A nanobody against a CBS domain protein

The site posed a problem of mixed chemistry. On this CBS domain-containing protein from Rhodobacterales, acidic and basic side chains lay among leucine, methionine and proline, spread over loops and short stretches of helix and strand. A binder had to cover the greasy parts without leaving buried polar groups unpaired. All the structures and binding outcomes here were computed, not measured.

The target: MRDVHQIMQSDVTIITPDTTAQAVAALMQARNIGFVPVCENRRPVGVVTDRDIVLRLMCRTGLGADMSVGQIMSEPVITCRADDSISHGAGIMGDYQIRRLIVCDDDGQIVGILSLGDIARDVCEKTAGETLGEIVEFR

The starting nanobody: QVQLVESGGGLVQAGGSLRLSCAASGFTFSTRSMYWYRQAPGKEREWVAAISGYSSRAEYADSVKGRFTISRDNAKNTVYLQMNSLKPEDTAVYYCYVFGRGDYWGQGTQVTVSA

Predicted starting complex, target first:
Amino acid sequence: MRDVHQIMQSDVTIITPDTTAQAVAALMQARNIGFVPVCENRRPVGVVTDRDIVLRLMCRTGLGADMSVGQIMSEPVITCRADDSISHGAGIMGDYQIRRLIVCDDDGQIVGILSLGDIARDVCEKTAGETLGEIVEFR
Amino acid sequence: QVQLVESGGGLVQAGGSLRLSCAASGFTFSTRSMYWYRQAPGKEREWVAAISGYSSRAEYADSVKGRFTISRDNAKNTVYLQMNSLKPEDTAVYYCYVFGRGDYWGQGTQVTVSA
């Protein structure tokens, strides 16, 4: 049984609650990402997605790009531990109906992001699964 | 069932003050950003102020900065709008608002500022 840290994405872009929506959108574009943890002192306090920006800011009259992400982010943050089993992480995703988890160390500091895609790739690790993963990444 | 109930509106002379309250129920209040909007006759509803669930950080529309203060009391599940130096242009129905699985609005409270 593999642990979460063995399959998670550990190169994580994070921001603070004071970051503006415009700055986060620019970051999302530059890094080609749609999910960004919001942290204070490396401790997750929320998450923001490109969908959150569209629905909670751009679709609301009077809110502008200078609004801080702390106003539009999702709380509470759903997390798991780096040494949790992958099955435990999948269970949390099912229970909360989410596709991504913030992964924390024993001190509650962010160390990664676990996605449903990470779990799916691990399940399909045989040669066929590795070949499919390479094709999807090639695009 | 999310409920938002505004109170504290009324008639006030220009230069005066009012404090609006919004009692919230049916959701976890302490983690949600809360918003005040207003709608003057014949105009679109406009954002006035917001206060985050985390750290209770406040943000304001330019038209009210320095005159209005948003605050929250998580023990009472209540958000407030202190409106000072009121102008006739502030006359509107004021609405409390929260994001959820949908948009949730209060019934509104009328604020009328006479010249």

Residues are numbered sequentially along each chain, not by an antibody scheme. Each round made substitutions in the template, meaning the best nanobody so far.

1. Given T31Q and Y97H, the variant was expected to fall short of the template in binding. In CDR1, Thr31 had only grazed the target's Glu75, while Tyr97 in CDR3 had lain against the target's Arg60 and hydrogen-bonded to it. The variant could not be placed reliably, so neither substitution could be singled out.

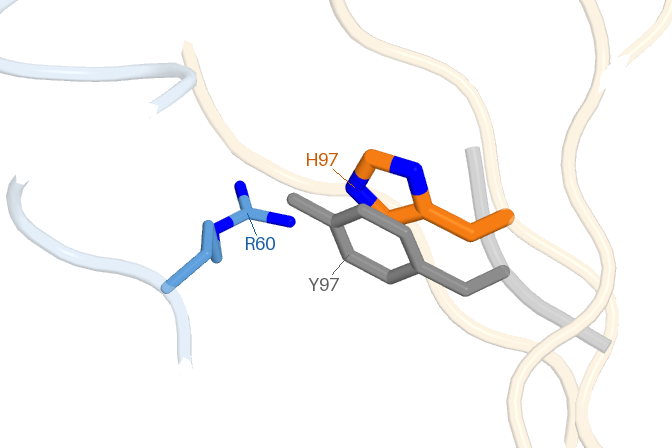
Y97H beside the target's Arg60, with the old side chain gray, the new one orange and target residues blue. The close-ups each come from a single predicted structure, whose polar contacts are dashed; a bond that most other predictions lack is treated as absent in the text.

2. The pair E59A and F99N was flagged for lower predicted affinity. Glu59 in CDR2 had hydrogen-bonded to the target's Ser68 and Gln71, and Phe99 in CDR3 had rested on the target's Arg56. The new pose was uncertain, but alanine cannot make those bonds and asparagine offers no aromatic face.

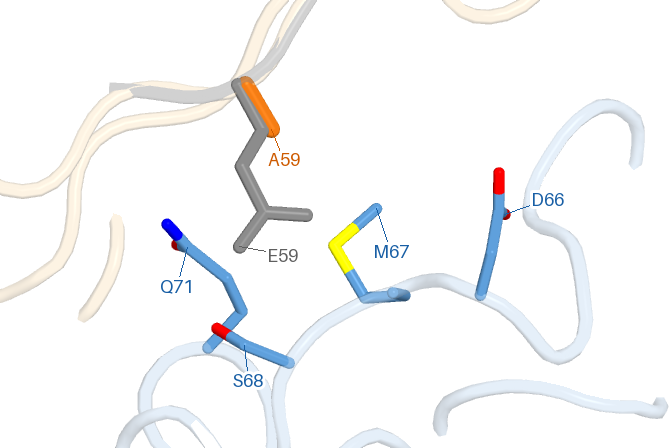
E59A, overlaid on the earlier pose, with the target's Asp66, Met67, Ser68 and Gln71.

3. With S52A, predicted binding went down. Ser52 in CDR2 had bonded to the target's Gln71 through its backbone, which alanine also has. The variant's placement was unclear, and the contacts did not explain the loss.

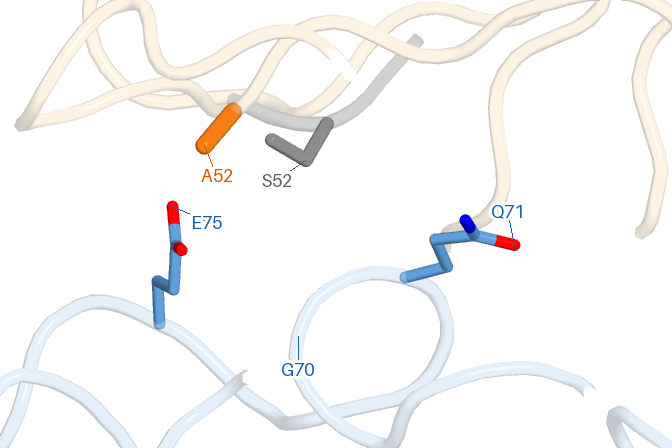
S52A near the target's Gly70, Gln71 and Glu75.

4. Together, T31Y, G53S and Y97S improved predicted binding. Thr31 and CDR2's Gly53 had hardly reached the target's Glu75. Now Tyr31 lay against the target's Glu75 and Pro76, and Ser53 hydrogen-bonded to that glutamate. Ser97 gave up tyrosine's packing on the target's Arg60 but kept a hydrogen bond. A ring suits proline and a hydroxyl suits a carboxylate, though the credit could not be divided. All three entered the template.

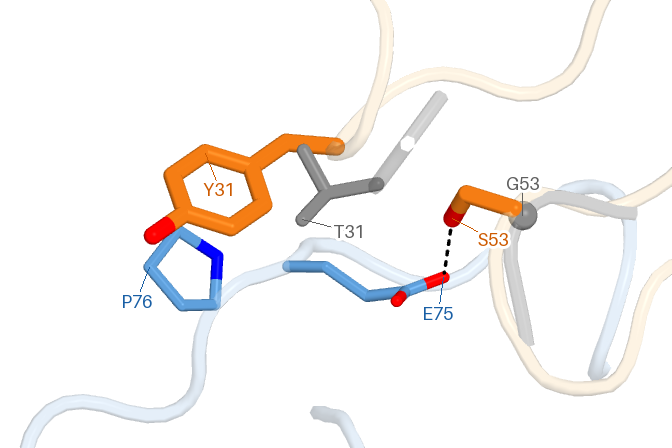
T31Y and G53S with the target's Glu75 and Pro76.

5. In terms of predicted binding, F99W was a large improvement over the template, and it was kept. Phe99 had by then been touching the target's Arg56 and Arg60, whereas Trp99 touched just Arg56. Elsewhere, the binder's Tyr35 gained packing on the target's Arg60 and Leu63, and framework Tyr37 on the target's Thr61, while the binder's Arg32 lost a bond to the backbone of the target's Glu75. The broad indole may have suited arginine better and reseated its neighbors.

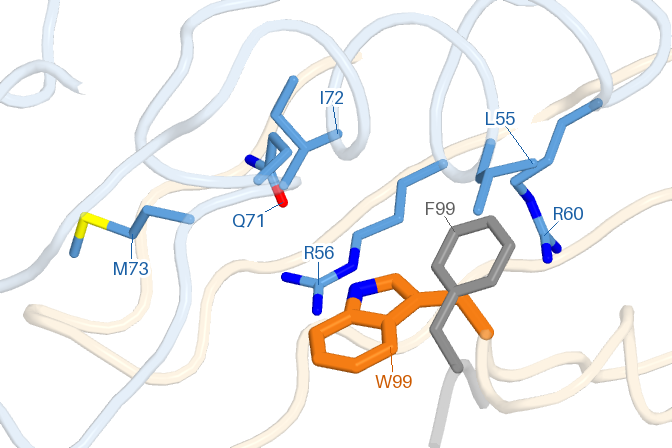
F99W among target residues including Arg56 and Arg60.

6. In the mutant carrying S52A and S56D, modelled binding was greatly diminished. Ser52 had held its backbone bond to the target's Gln71, while Ser56, also in CDR2, had no lasting contact. No dependable pose emerged. Alanine at 52 had already been unfavorable, so the aspartate was not necessarily to blame.

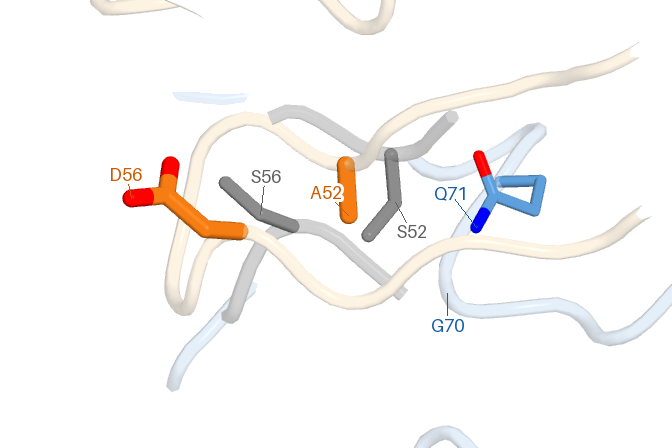
S52A and S56D with the target's Gly70 and Gln71.

7. Given Y31K and D103E, the variant was expected to bind far less well than the template. Tyr31 had covered the target's Glu75 and Pro76, and Asp103 in CDR3 had formed a salt bridge with the target's Arg60. The new arrangement was unresolved. Losing the ring or lengthening the acid could each have hurt, although both new charges looked complementary on paper.

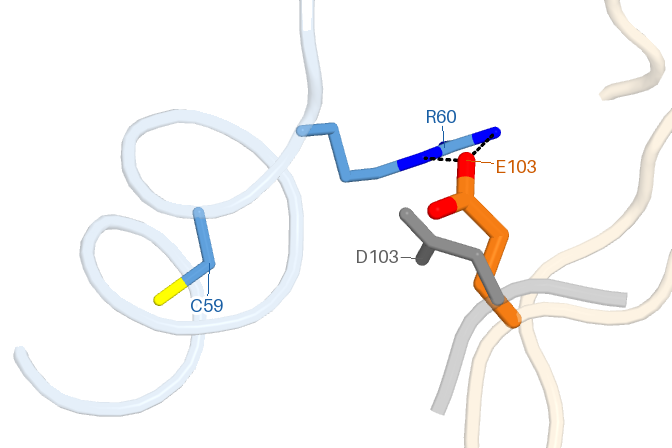
D103E beside the target's Cys59 and Arg60.

8. S52A, alone on the current template, brought a steep fall in predicted affinity. Ala52 retained the backbone bond to the target's Gln71, so the contacts did not account for it. Perhaps the serine hydroxyl had helped to shape CDR2.

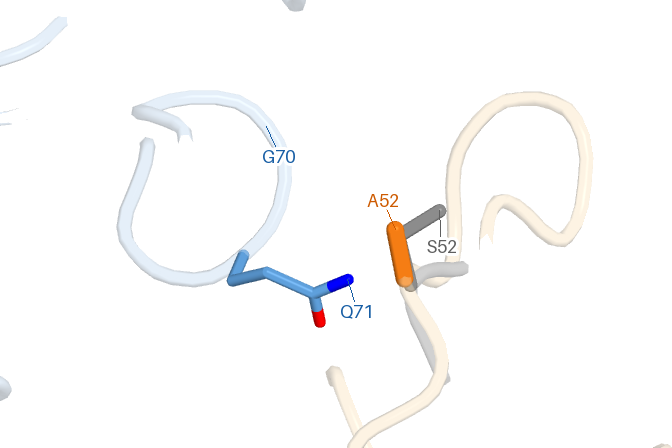
S52A next to the target's Gly70 and Gln71.

9. What happened with E59D was that predicted binding dropped sharply. Glu59 had packed against the target's Met67 and Gln71, bonding to the latter and to both the side chain and backbone of the target's Ser68. The variant had no trustworthy pose. Aspartate keeps the charge but is one methylene shorter, which suggested that reach mattered.

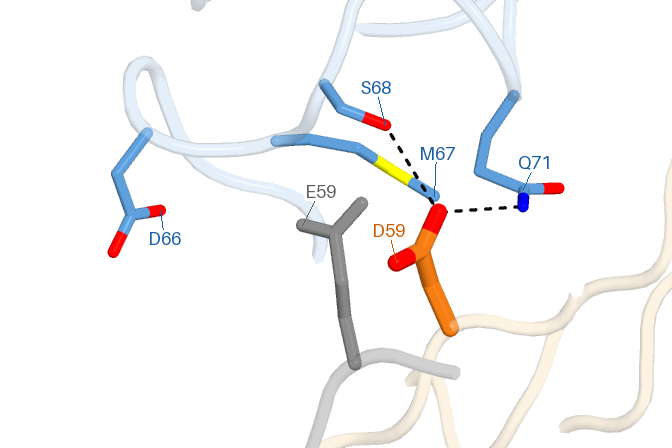
E59D with the target's Asp66, Met67, Ser68 and Gln71.

10. S52G, E59D and S97R greatly weakened predicted binding. The original residues had bonded to the target's Gln71, Ser68 and Arg60, respectively, and the variant's position was left in doubt. E59D alone had been costly. Glycine might also have loosened CDR2, and Arg97 would have brought like charge toward the target's Arg60.

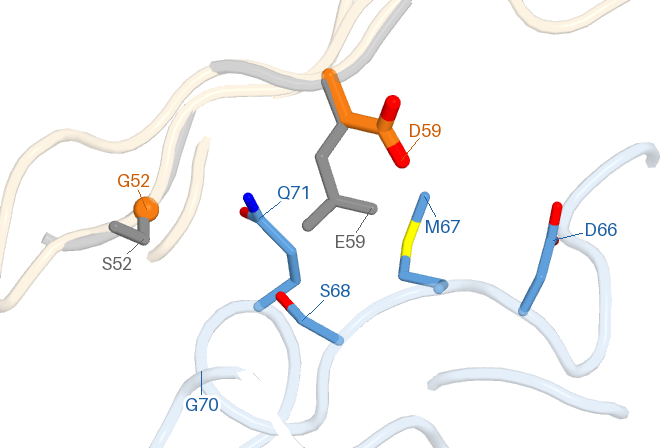
E59D and S52G, overlaid on the earlier pose, near target residues including Ser68 and Gln71.

11. For predicted binding, Y35R, I51V and S52I were a long step backward. Tyr35 in CDR1 had packed on the target's Arg60 and Leu63 and bonded to its Gln71 backbone. In CDR2, Ile51 had brushed that glutamine and Ser52 had bonded to it. Without a reliable pose, charge repulsion at 35 and crowding at 52 remained conjectures.

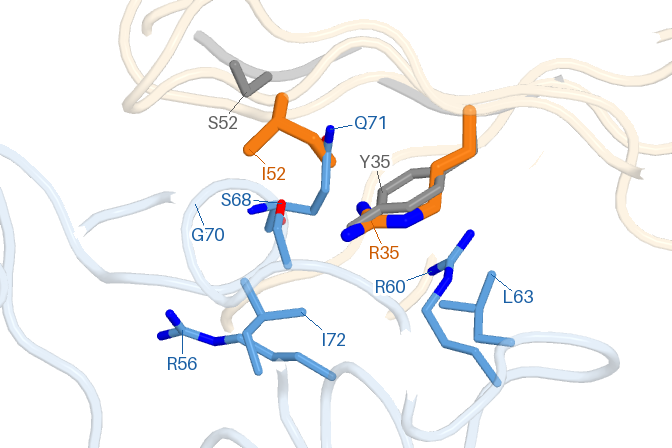
Y35R and S52I, overlaid on the earlier pose, amid target residues including Arg60, Leu63 and Gln71.

12. The S52T mutant had much diminished predicted binding. Whether the backbone bond to the target's Gln71 survived was unclear, since the placement was uncertain. Threonine keeps a hydroxyl but adds a methyl branch. Taken with alanine, this suggested that the position needed both serine's hydroxyl and its small size.

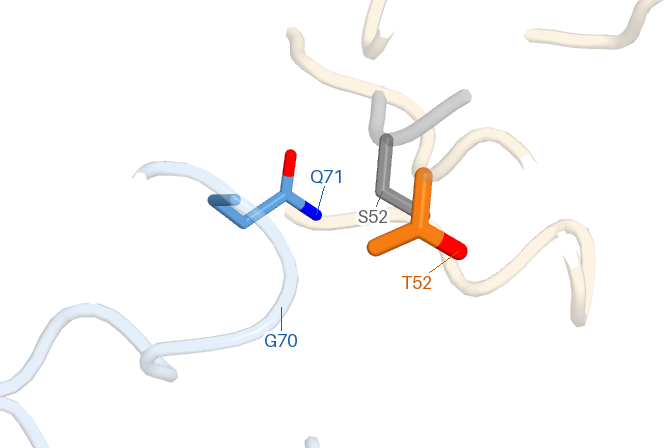
S52T by the target's Gly70 and Gln71.

13. With Y35H, Y54W and R57G, the variant was expected to fall far short of the template. Tyr35 had touched the target's Arg60, Leu63 and Gln71. In CDR2, Tyr54 had lain on the target's nonpolar Pro17, Val45 and Met73, and Arg57 had formed a salt bridge with the target's Asp18. No pose was convincing. Glycine could not preserve that bridge, but either altered ring might also have fitted poorly.

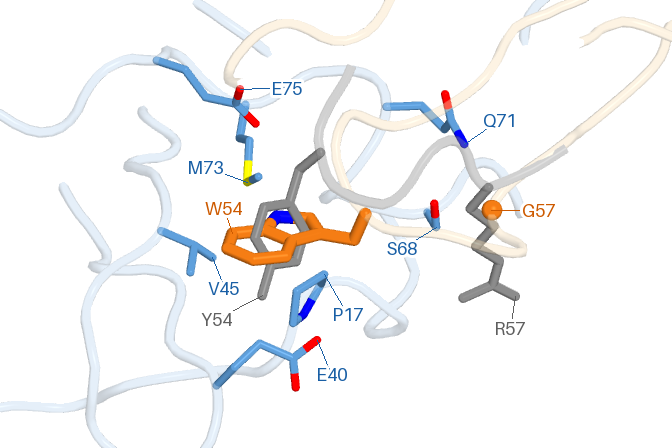
Y54W and R57G with target residues including Pro17, Val45, Gln71 and Met73.

14. S52D with S53G was flagged for much lower predicted affinity. The two serines had bonded to the target's Gln71 and Glu75, respectively. The variant could not be positioned with confidence, but it had lost the hydroxyl that served the glutamate and added an acid close by, both plausible costs.

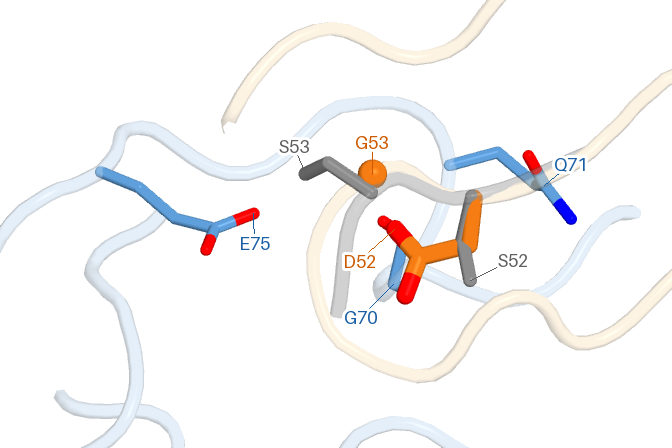
S52D and S53G, overlaid on the earlier pose, with the target's Gly70, Gln71 and Glu75.

15. With Y31S, W99F and G100P, predicted binding went down steeply. Tyr31 had rested on the target's Glu75 and Pro76 and Trp99 on its Arg56, while Gly100 had no steady partner. The pose was indeterminate. Reversing the favorable F99W probably contributed, as might losing the tyrosine ring or stiffening CDR3 with proline.

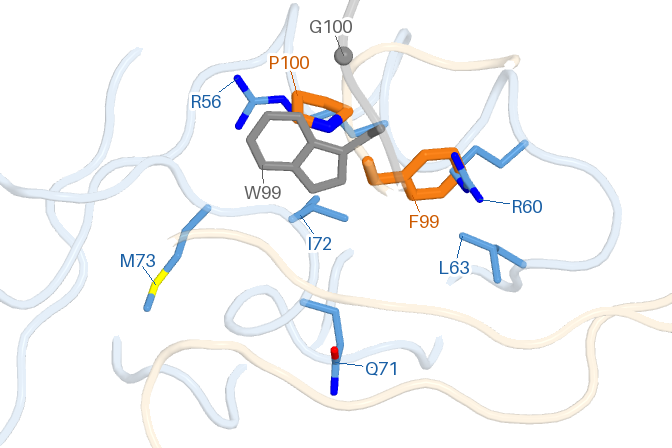
W99F and G100P, overlaid on the earlier pose, near target residues including Arg56 and Arg60.

16. Y35F and S55R strengthened predicted binding, and both joined the template. Phe35 stayed against the target's Leu63 but lost tyrosine's packing on the target's Arg60 and its bond to the target's Gln71 backbone. The binder's Ala50 gained contact with that glutamine. Position 55 in CDR2 had no persistent contact before or after. A less polar ring may have suited the leucine, but the contacts did not clearly explain the gain, and neither substitution was tested alone.

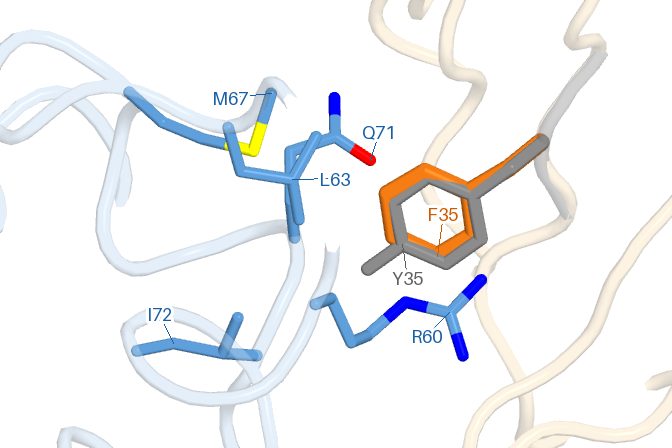
Y35F among target residues including Arg60, Leu63 and Gln71.

17. In predicted binding, Y31D, S33P and S53D were a major step back from the template. Tyr31 and Ser53 had both engaged the target's Glu75, and Ser33 in CDR1 had bonded to the side chain and backbone of the target's Gln71. Although the pose was unreliable, the aspartates could have repelled the glutamate, and proline has no hydrogen bond donor.

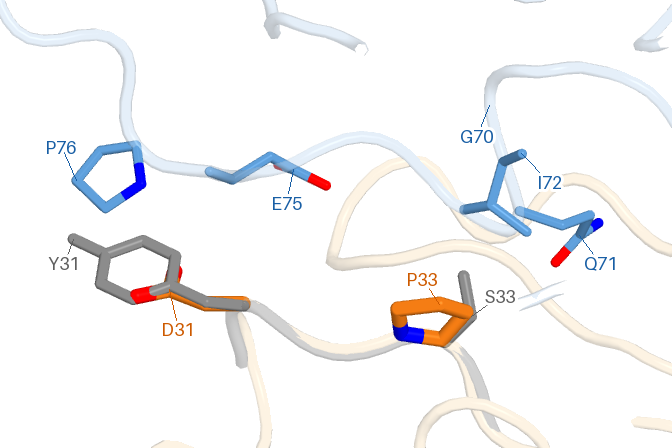
S33P and Y31D, overlaid on the earlier pose, with target residues including Gln71, Glu75 and Pro76.

18. In the mutant with F35Y and W99F, predicted binding was diminished. Tyr35 regained its bond to the target's Gln71 backbone but left the target's Leu63. Phe99 touched the target's Arg56 and Arg60, as Trp99 had in this template, and the binder's Trp105 newly met that Arg60. The loss fitted the earlier preference for tryptophan at 99, though position 35 may have shared in it.

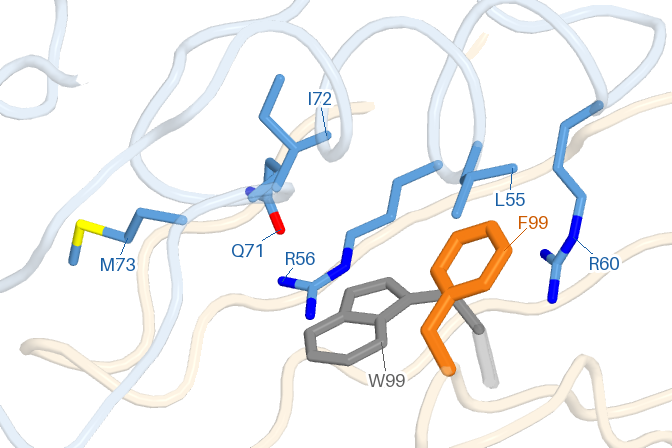
W99F with target residues including Arg56 and Arg60.

The best design was therefore that of round 16, carrying T31Y, Y35F, G53S, S55R, Y97S and F99W. It had a confidently modelled interface and was predicted to bind far better than the starting nanobody.

Its sequence: QVQLVESGGGLVQAGGSLRLSCAASGFTFSYRSMFWYRQAPGKEREWVAAISSYRSRAEYADSVKGRFTISRDNAKNTVYLQMNSLKPEDTAVYYCSVWGRGDYWGQGTQVTVSA

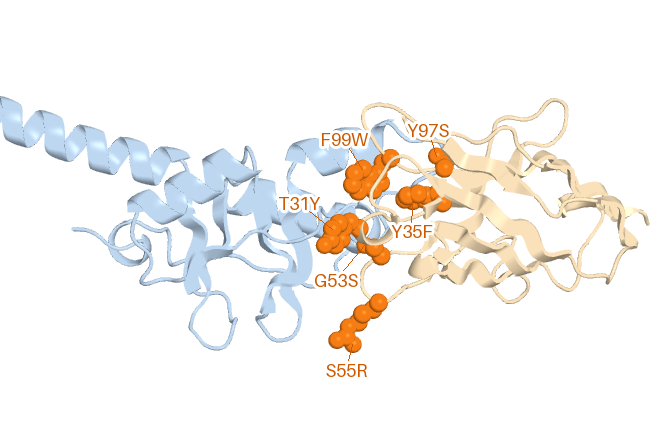
The final complex, with the target pale blue, the binder pale orange and side chains that differ from the start as orange spheres.

So what did this target want? The predictions favored a precise polar network around its Gln71, built from the binder's Ser33, Ser52, Arg57 and Glu59, with Arg57 also pairing with the target's Asp18. Single substitutions supported serine at 52 and the full length of glutamate at 59. Against the target's Arg56 and Arg60 they favored a large aromatic, tryptophan at 99, accompanied in the best design by a small hydroxyl at 97 and aspartate at 103.

On evidence from combined changes, they also favored Tyr31 and Ser53 at the target's Glu75 and Pro76, and Phe35 at its Leu63. The binder's Tyr54 and framework Trp47 covered the other nonpolar patches. What the predictions suggested avoiding was replacing Ser52, shortening Glu59 or shrinking Trp99 and, less certainly, bringing acids toward the target's Glu75 or bases toward its Arg60.